# A minibinder against a Flavobacteriales DUF922 domain-containing protein

Target sequence: MISYIYLLAINISPFIFSLNQNKNDGLIDWSENRKLTFSDFKAKPKTSKGVEGELSTKITWTVREETGKLPEYKIYNKMNPYESWVSIKHEELLKEYQFLWNLSELYTRKTRKEIEALKFKKVKNKEQYKSIIVKNVQKFQTERQKFKGTLHNQPDLYKILNNQYQDSLKIYSKYAR

Starting binder: EINILTAKFPKKYQDKIFEIVEKLVEKFKGKVEYKYFLGGKNNDVEFYFKKKEDLLEFLKELIKSLKEFLEELKK

Co-folded model of the target and the binder:
């Protein structure tokens, strides 16, 4: 269920516009103590053969600009429960999806680190900030594709990768939100 | 009161949408904040306004720019 209150929708194919008053986008922020549960997968399961679920993650960013100040970028790691689904409630599948969301967090923290470096150098060129964000989103998508649909059937590999990526997250703990 | 404008767009037009949005946001500097959402089935941008008048002006300009882009695609 989307938390938005929609007052008007305008359709200019292939673009869709909506006007609303509610800032709640229905997305869930990643946090250390907020683990995925099956109730977070609210989308209707698809009938694709061999596909057991989908986790929809989004790396988002906001830009605030004031005259005489550097552009302010804030980077967020979210999941969309209304685009995420499972066909069978297997715990190993949930572990794989939690790993994928943690992977998204790692690239979110890497993005924040690179953004902070640009701010320290007082970079004003917004293209440099956007380039860093897009690059890290693309790297995450590439890594995600390597693991998607594989780890829930490979518990030994999952254990090794999960430990490695948890260590990597700790290295970037300064860049947690 | 209405203060959020959301635009959903296909991923294949992402670079052009970035270009259009950045140009328009610069024109409305100090009047709009915006947030990109990438990585799902659909890509979105949300724009936040303090004044409804600015939202409506921005929307008019955004629609104009997107219609011009769609006309260029026909060529």
């Amino acid at each position: 269920m989307i938390s938005y209150i929609y007052l008007l929708a305008i359709n200019i194919s292939p673009f869709i516009f909506s006007l609303n008053q509610n800032k709640n986008d229905g997305l869930i922020d990643w946090s250390e103590n907020r683990k995925l549960t099956f109730s977070d997968f609210k989308a209707k399961p698809k009938t694709s053969k061999g596909v057991e679920g989908e986790l929809s993650t989004k790396i988002t960013w906001t830009v605030r600009e004031e005259t005489g100040k550097l552009p302010e970028y804030k980077i967020y790691n979210k999941m969309n429960p209304y685009e995420s689904w499972v066909s069978i409630k297997h715990e190993e599948l949930l572990k794989e999806y939690q790993f994928l969301w943690n992977l998204s967090e790692l690239y979110t923290r890497k993005t924040r680190k690179e953004i902070e470096a640009l701010k320290f150098k007082k970079v004003k060129n917004k293209e440099q900030y956007k380039s860093i964000i897009v690059k890290n989103v693309q790297k995450f998508q590439t890594e995600r594709q390597k693991f998607k649909g594989t780890l829930h059937n490979q518990p030994d590999l999952y254990k090794i990768l999960n430990n490695q990526y948890q260590d990597s997250l700790k290295i970037y703990s300064k860049y947690a939100r | 009161e209405i203060n959020i404008l959301t635009a959903k767009f296909p991923k294949k037009y992402q670079d052009k949408i970035f270009e259009i949005v950045e140009k328009l946001v610069e024109k409305f500097k100090g009047k709009v904040e915006y947030k990109y959402f990438l990585g799902g089935k659909n890509n979105d941008v949300e724009f936040y306004f303090k004044k409804k008048e600015d939202l409506l002006e921005f929307l008019k300009e955004l629609i104009k720019s997107l219609k011009e882009f769609l006309e260029e695609l026909k060529k």

All structures here were computed, and every statement about binding is a prediction drawn from a modeled interface, not a measurement.

## The binder's sheet and helices

Lys35Trp/Ile63Trp was predicted to impair binding relative to the starting design, which served as the template (the best design so far). The mutations put large indole rings on the binder's second strand and second helix. Neither design settled into a reliable position on the target, so no contacts explained the loss.

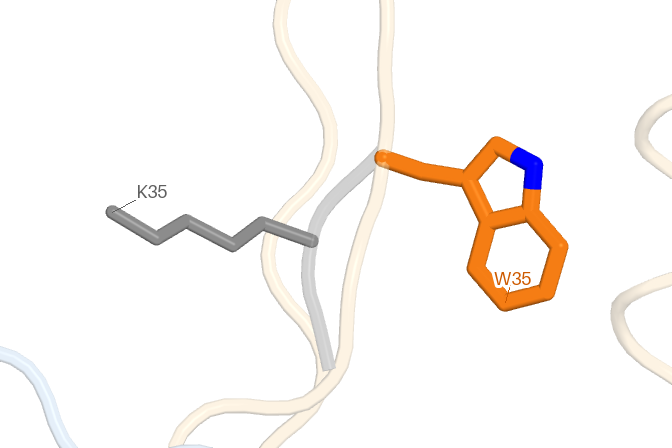
Lys35Trp, with the old binder laid onto the new pose and no target residue near enough to draw; close-ups show the old side chain in gray, the new one in orange and target residues in blue. These views use one predicted model apiece and draw its polar contacts as dashes; the description keeps to bonds found in a majority of the models.

Leu70Met, late in the second helix, was predicted to be neutral. Methionine is about as hydrophobic as leucine but more flexible, and the binder's placement stayed uncertain with either. The template was kept.

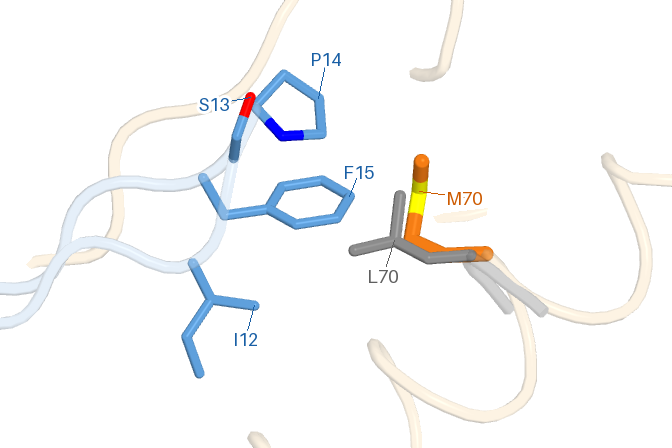
Leu70Met with target Ile12, Ser13, Pro14 and Phe15.

With Tyr36Phe/Lys41Tyr, computed binding barely moved. The mutant removed a hydroxyl from the second strand and traded a positive charge for an aromatic ring in the following loop. It had no well-defined docking arrangement and was set aside.

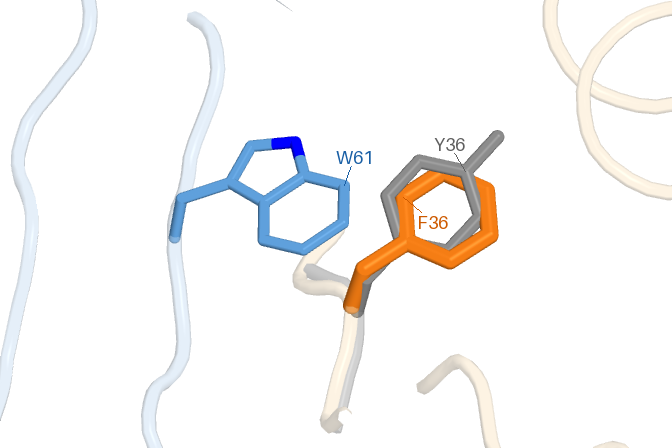
Tyr36Phe with target Trp61.

Lys41Ser also left predicted binding essentially unchanged, and was not adopted. The small polar serine made no lasting contact with the target. Neither replacement tried at this loop position had given a sign that the lysine was holding the design back.

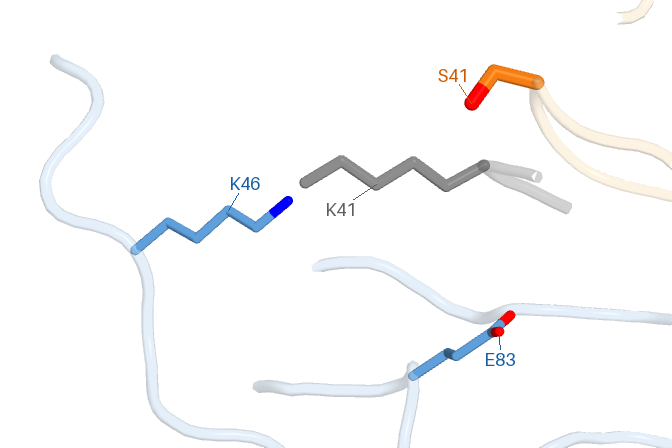
Lys41Ser with target Lys46 and Glu83.

Leu5Ala/Leu55His gave a predicted loss. It shortened a leucine on the first strand and replaced one on the second helix with a more polar ring. Giving up hydrophobic surface may have mattered, but neither mutant nor template could be placed well enough to tell.

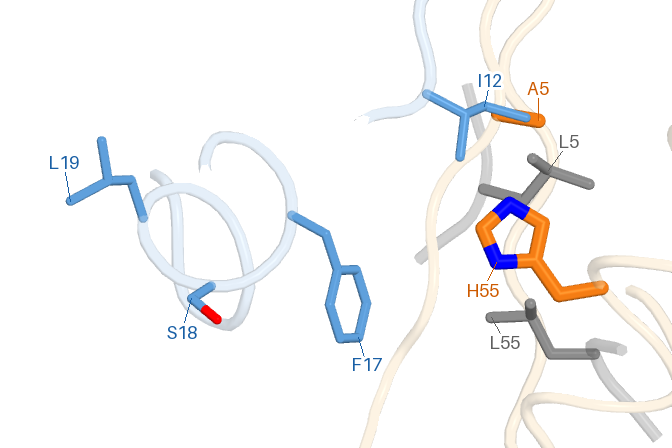
Leu5Ala/Leu55His with target Ile12, Phe17, Ser18 and Leu19.

Computed binding went down with Ile4Leu/Val25Ile, on the first strand and first helix. Both exchanges were conservative, one moving a branch point and the other adding a carbon. With the docking still unresolved, contacts offered no reason for the decline.

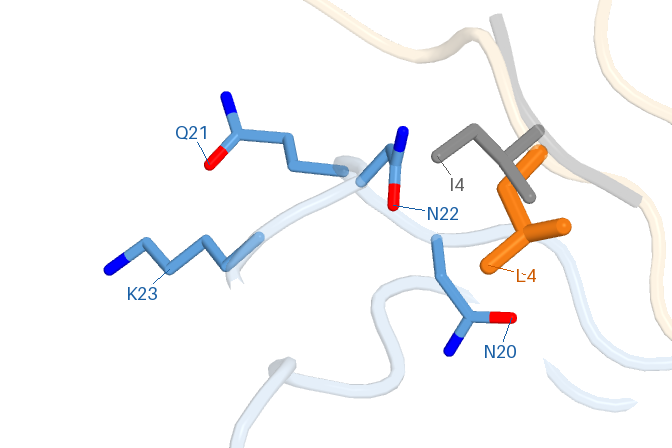
Ile4Leu with target Asn20, Gln21, Asn22 and Lys23.

Leu5Tyr/Asp44Ser was predicted to make little difference. An aromatic ring on the first strand and one less negative charge on the third still produced no dependable model of the complex. The starting design remained the template.

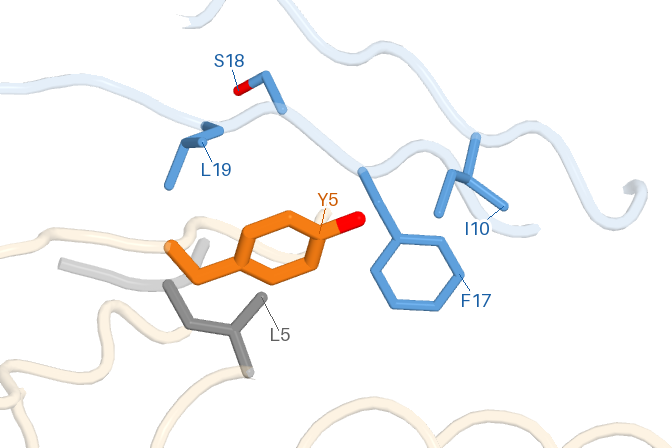
Leu5Tyr with target Ile10, Phe17, Ser18 and Leu19.

## The second strand

Tyr36Phe/Phe69Ala brought a large predicted gain and became the template. Where the complex had been poorly defined, binder Phe36 now formed a backbone hydrogen bond with target Trp61 and rested against that residue. This is the pattern of neighboring β-strands, whose main chains pair while their side chains meet. Ala69, on the second helix, had no persistent target contact.

Tyr36Phe had been neutral in predicted binding when paired with Lys41Tyr, so the gain could not simply be credited to it. Removing the bulky Phe69 may have let the binder pack or approach differently, but neither mutation was tested alone.

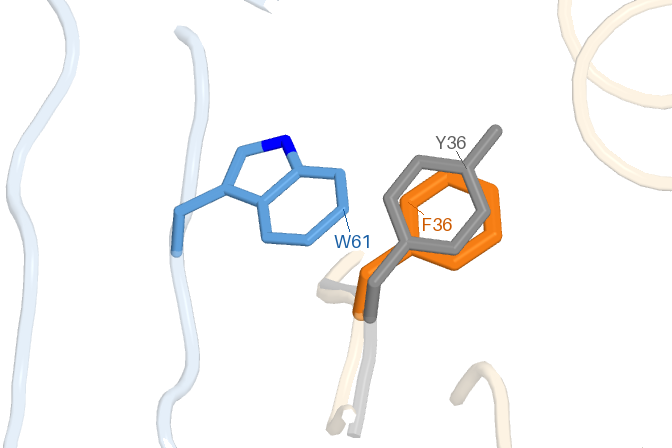
Tyr36Phe with target Trp61.

Leu38Ala was predicted to diminish binding sharply. In the template, binder Leu38 hydrogen-bonded through its backbone to target Ile59 and nestled against target Trp61 and Val137, bridging a strand and a helix. With alanine, the binder no longer had a reliable placement. Alanine can make the same backbone bond, so the likely cause was the missing hydrophobic bulk. Leu38 stayed.

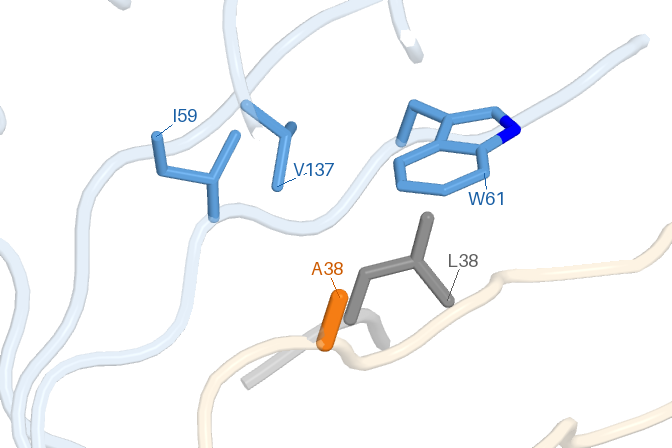
Leu38Ala with target Ile59, Trp61 and Val137.

Tyr34Ile caused a large predicted loss and was dropped. Binder Tyr34 had lain against target Val63, and without it the whole arrangement became uncertain. Isoleucine is hydrophobic and well suited to strands, which suggested that those properties were not enough here. The reach or flat face of the ring, or perhaps its hydroxyl, seemed to be needed.

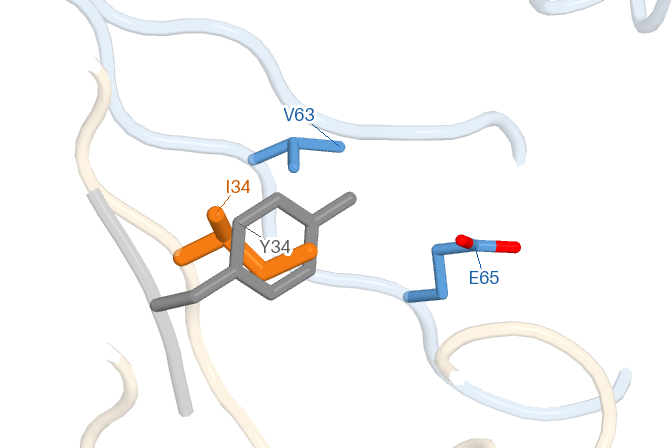
Tyr34Ile with target Val63 and Glu65.

## The first strand and the loop near position 39

Ala7Leu was predicted to improve binding and was carried forward. On the binder's first strand, alanine had touched only target Phe17, whereas leucine reached both Phe15 and Phe17. The longer nonpolar side chain probably filled space beside the two rings.

Contacts shifted elsewhere too. Binder Lys41 gained a salt bridge with target Glu54 while coming close to the like charge of target Lys46, and binder Leu70 lost touch with target Pro14. These changes may have contributed to the net result.

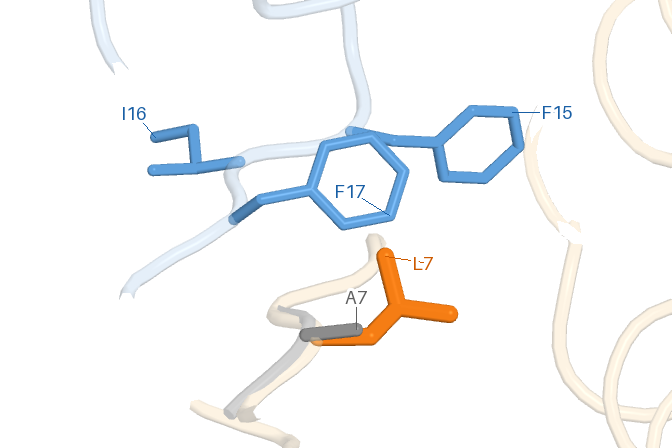
Ala7Leu with target Phe15, Ile16 and Phe17.

Asn3Gln was predicted to be neutral, so the template kept asparagine. Binder Asn3 had made a backbone hydrogen bond with target Asn20. Glutamine, one methylene longer, instead leaned on target Gln21 and hydrogen-bonded to it. One polar interaction seemed to compensate for another at this end of the strand.

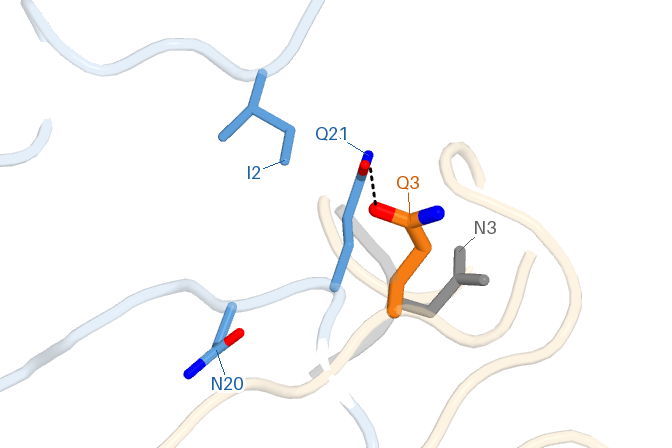
Asn3Gln with target Ile2, Asn20 and Gln21.

Computed binding fell steeply with Ile4Ser/Gly39Asp, and the mutant was discarded. Binder Ile4 had paired its backbone with target Asn20 and sat against Asn20, Asn22 and Lys23. Binder Gly39, in the loop after the second strand, had only grazed target Thr57, Lys58 and Gln141. The mutant had no dependable docking arrangement. Serine offers much less surface than isoleucine, while aspartate adds bulk and restricts a backbone that glycine leaves free. Either could have been responsible.

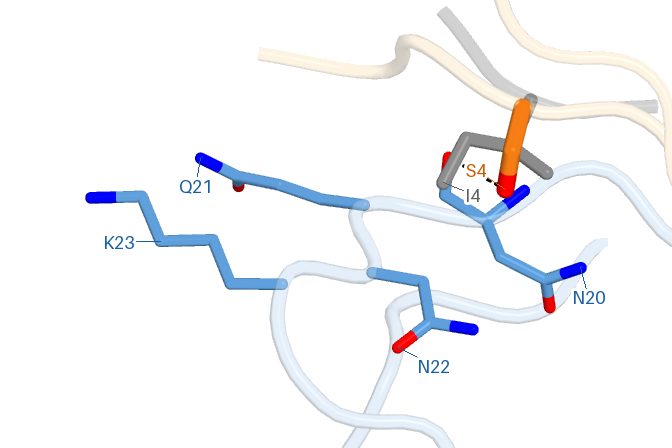
Ile4Ser with target Asn20, Gln21, Asn22 and Lys23.

## The first helix and the sheet near target Lys58

Ile17Val/Phe37Leu was predicted to boost binding, and the mutant became the template. On the binder's first helix, Val17 kept the contact that isoleucine had made with target Phe15. On the second strand, Leu37 still met target Lys58 and Thr60 but gave up the phenylalanine's contact with target Leu27. Meanwhile, binder Lys35 came to rest on target Thr60, and binder Leu70 regained target Pro14.

Both new side chains were smaller and still hydrophobic, so they may have let the surrounding residues seat more closely. Their separate contributions were unknown.

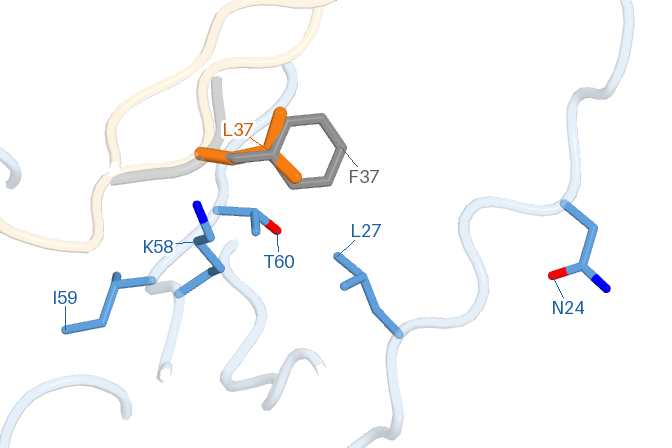
Phe37Leu with target Asn24, Leu27, Lys58, Ile59 and Thr60.

Leu38Asp/Gly39Lys was predicted to be strongly deleterious and was not kept. The template's Leu38 contacts with target Ile59, Trp61 and Val137, and the light touch of Gly39, gave way to an unresolved complex. A carboxylate is a poor partner for tryptophan and valine, and the result agreed with Leu38Ala in pointing to a need for nonpolar bulk. Lysine at 39 may also have crowded the loop or been repelled by target Lys58. Both mutants that replaced Gly39 had large predicted losses, though each carried a second mutation that could explain them.

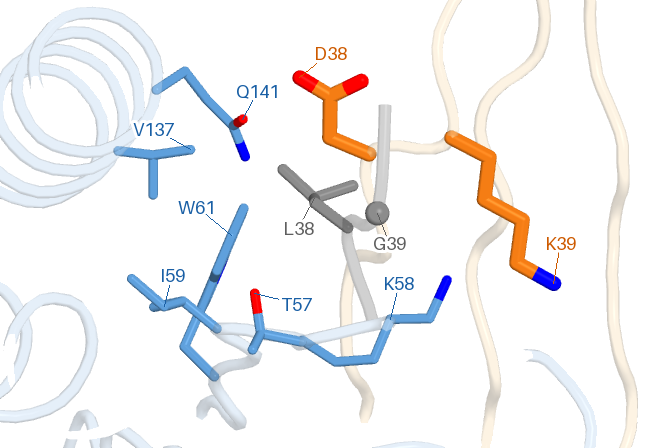
Leu38Asp/Gly39Lys with target Thr57, Lys58, Ile59, Trp61, Val137 and Gln141.

## The rim of the interface

Lys67Glu/Lys75Gln had no appreciable effect on computed binding, and the template stood. Position 67, on the binder's second helix, lay against target Ile12 as either lysine or glutamate, which suggested that the contact used the side chain's carbon stem and cared little about its charge. The binder's terminal residue 75 had no consistent target partner in either form. Binder Val17 lost its contact with target Phe15, at no evident cost.

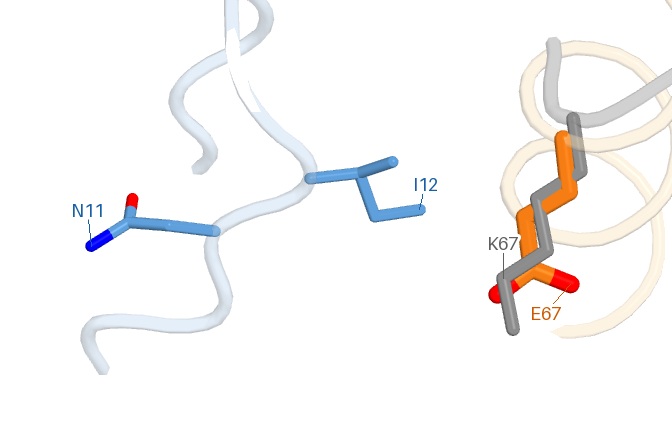
Lys67Glu with target Asn11 and Ile12.

Lys8Met/Gln14Val was predicted to impair binding and was left out. On the first strand, binder Lys8 had combined a backbone hydrogen bond to target Ile16 with a salt bridge to target Glu83. Methionine kept the backbone bond and added contact with Ile16, but could not pair with the charge. Binder position 14, on the first helix, only brushed target Val134 before and after.

Elsewhere, binder Pro10 parted from target Phe15 and binder Phe18 from target Val134. Binder Glu22 gained a salt bridge with target Lys126 and moved away from the like charge of target Glu127. The lost Glu83 pairing and looser hydrophobic contacts plausibly outweighed these benefits, although the two mutations were not separated.

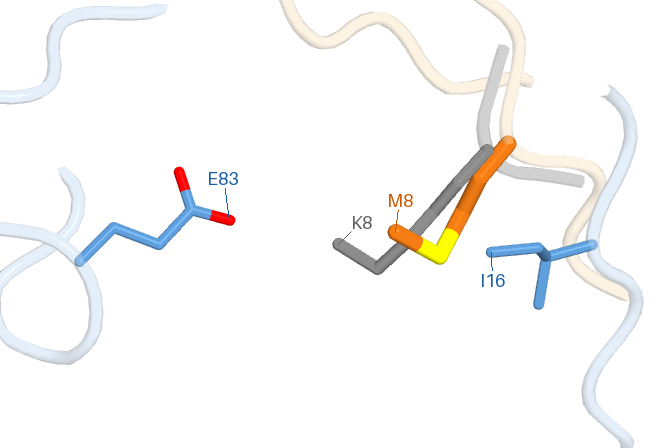
Lys8Met with target Ile16 and Glu83.

## The whole interface

The best design overall was the Ile17Val/Phe37Leu mutant, which carried Ala7Leu/Ile17Val/Tyr36Phe/Phe37Leu/Phe69Ala relative to the start. Its predicted binding was far better than the starting design's, and its interface was modeled with confidence.

Final binder: EINILTLKFPKKYQDKVFEIVEKLVEKFKGKVEYKFLLGGKNNDVEFYFKKKEDLLEFLKELIKSLKEALEELKK

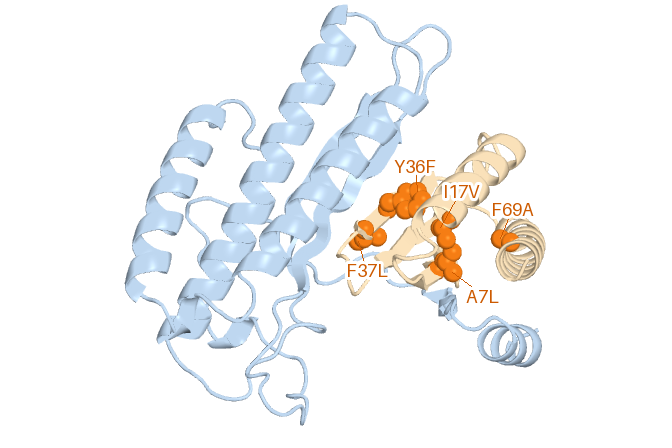
The final complex, with the target in pale blue, the binder in pale orange and side chains that differ from the start as orange spheres.

The predictions favored a binder that paired backbones with two target strands. Binder residues 3, 4, 6 and 8 hydrogen-bonded along target Asn20, Ser18 and Ile16, while binder residues 36 and 38 did so with target Trp61 and Ile59.

Hydrophobic side chains covered both regions. On the second strand, the favored set was tyrosine at 34 against target Val63, phenylalanine at 36 against Trp61, leucine at 37 over Lys58 and Thr60, and leucine at 38 against Trp61 and Val137. Binder Phe18 also met target Trp61 and Val134. On the first strand, leucine was preferred to alanine at 7, beside target Phe15 and Phe17. Binder Leu5, Leu59, Leu62, Ile63, Leu66 and Leu70 helped cover those two rings. Bigger was not always better, since the smaller Val17, Leu37 and Ala69 all arrived in mutants with predicted gains.

Salt bridges joined binder Lys8 to target Glu83, Glu22 to target Lys130, Lys35 to target Asp25 and Asp44 to target Lys58, though none was tested in isolation. Binder positions 3, 67 and 75 tolerated the polar swaps tried. The predictions argued most clearly against shrinking Leu38 or replacing Tyr34 with isoleucine. On the weaker evidence of paired mutations, they also disfavored a charge at 38, serine at 4, and the loss of Gly39 or Lys8.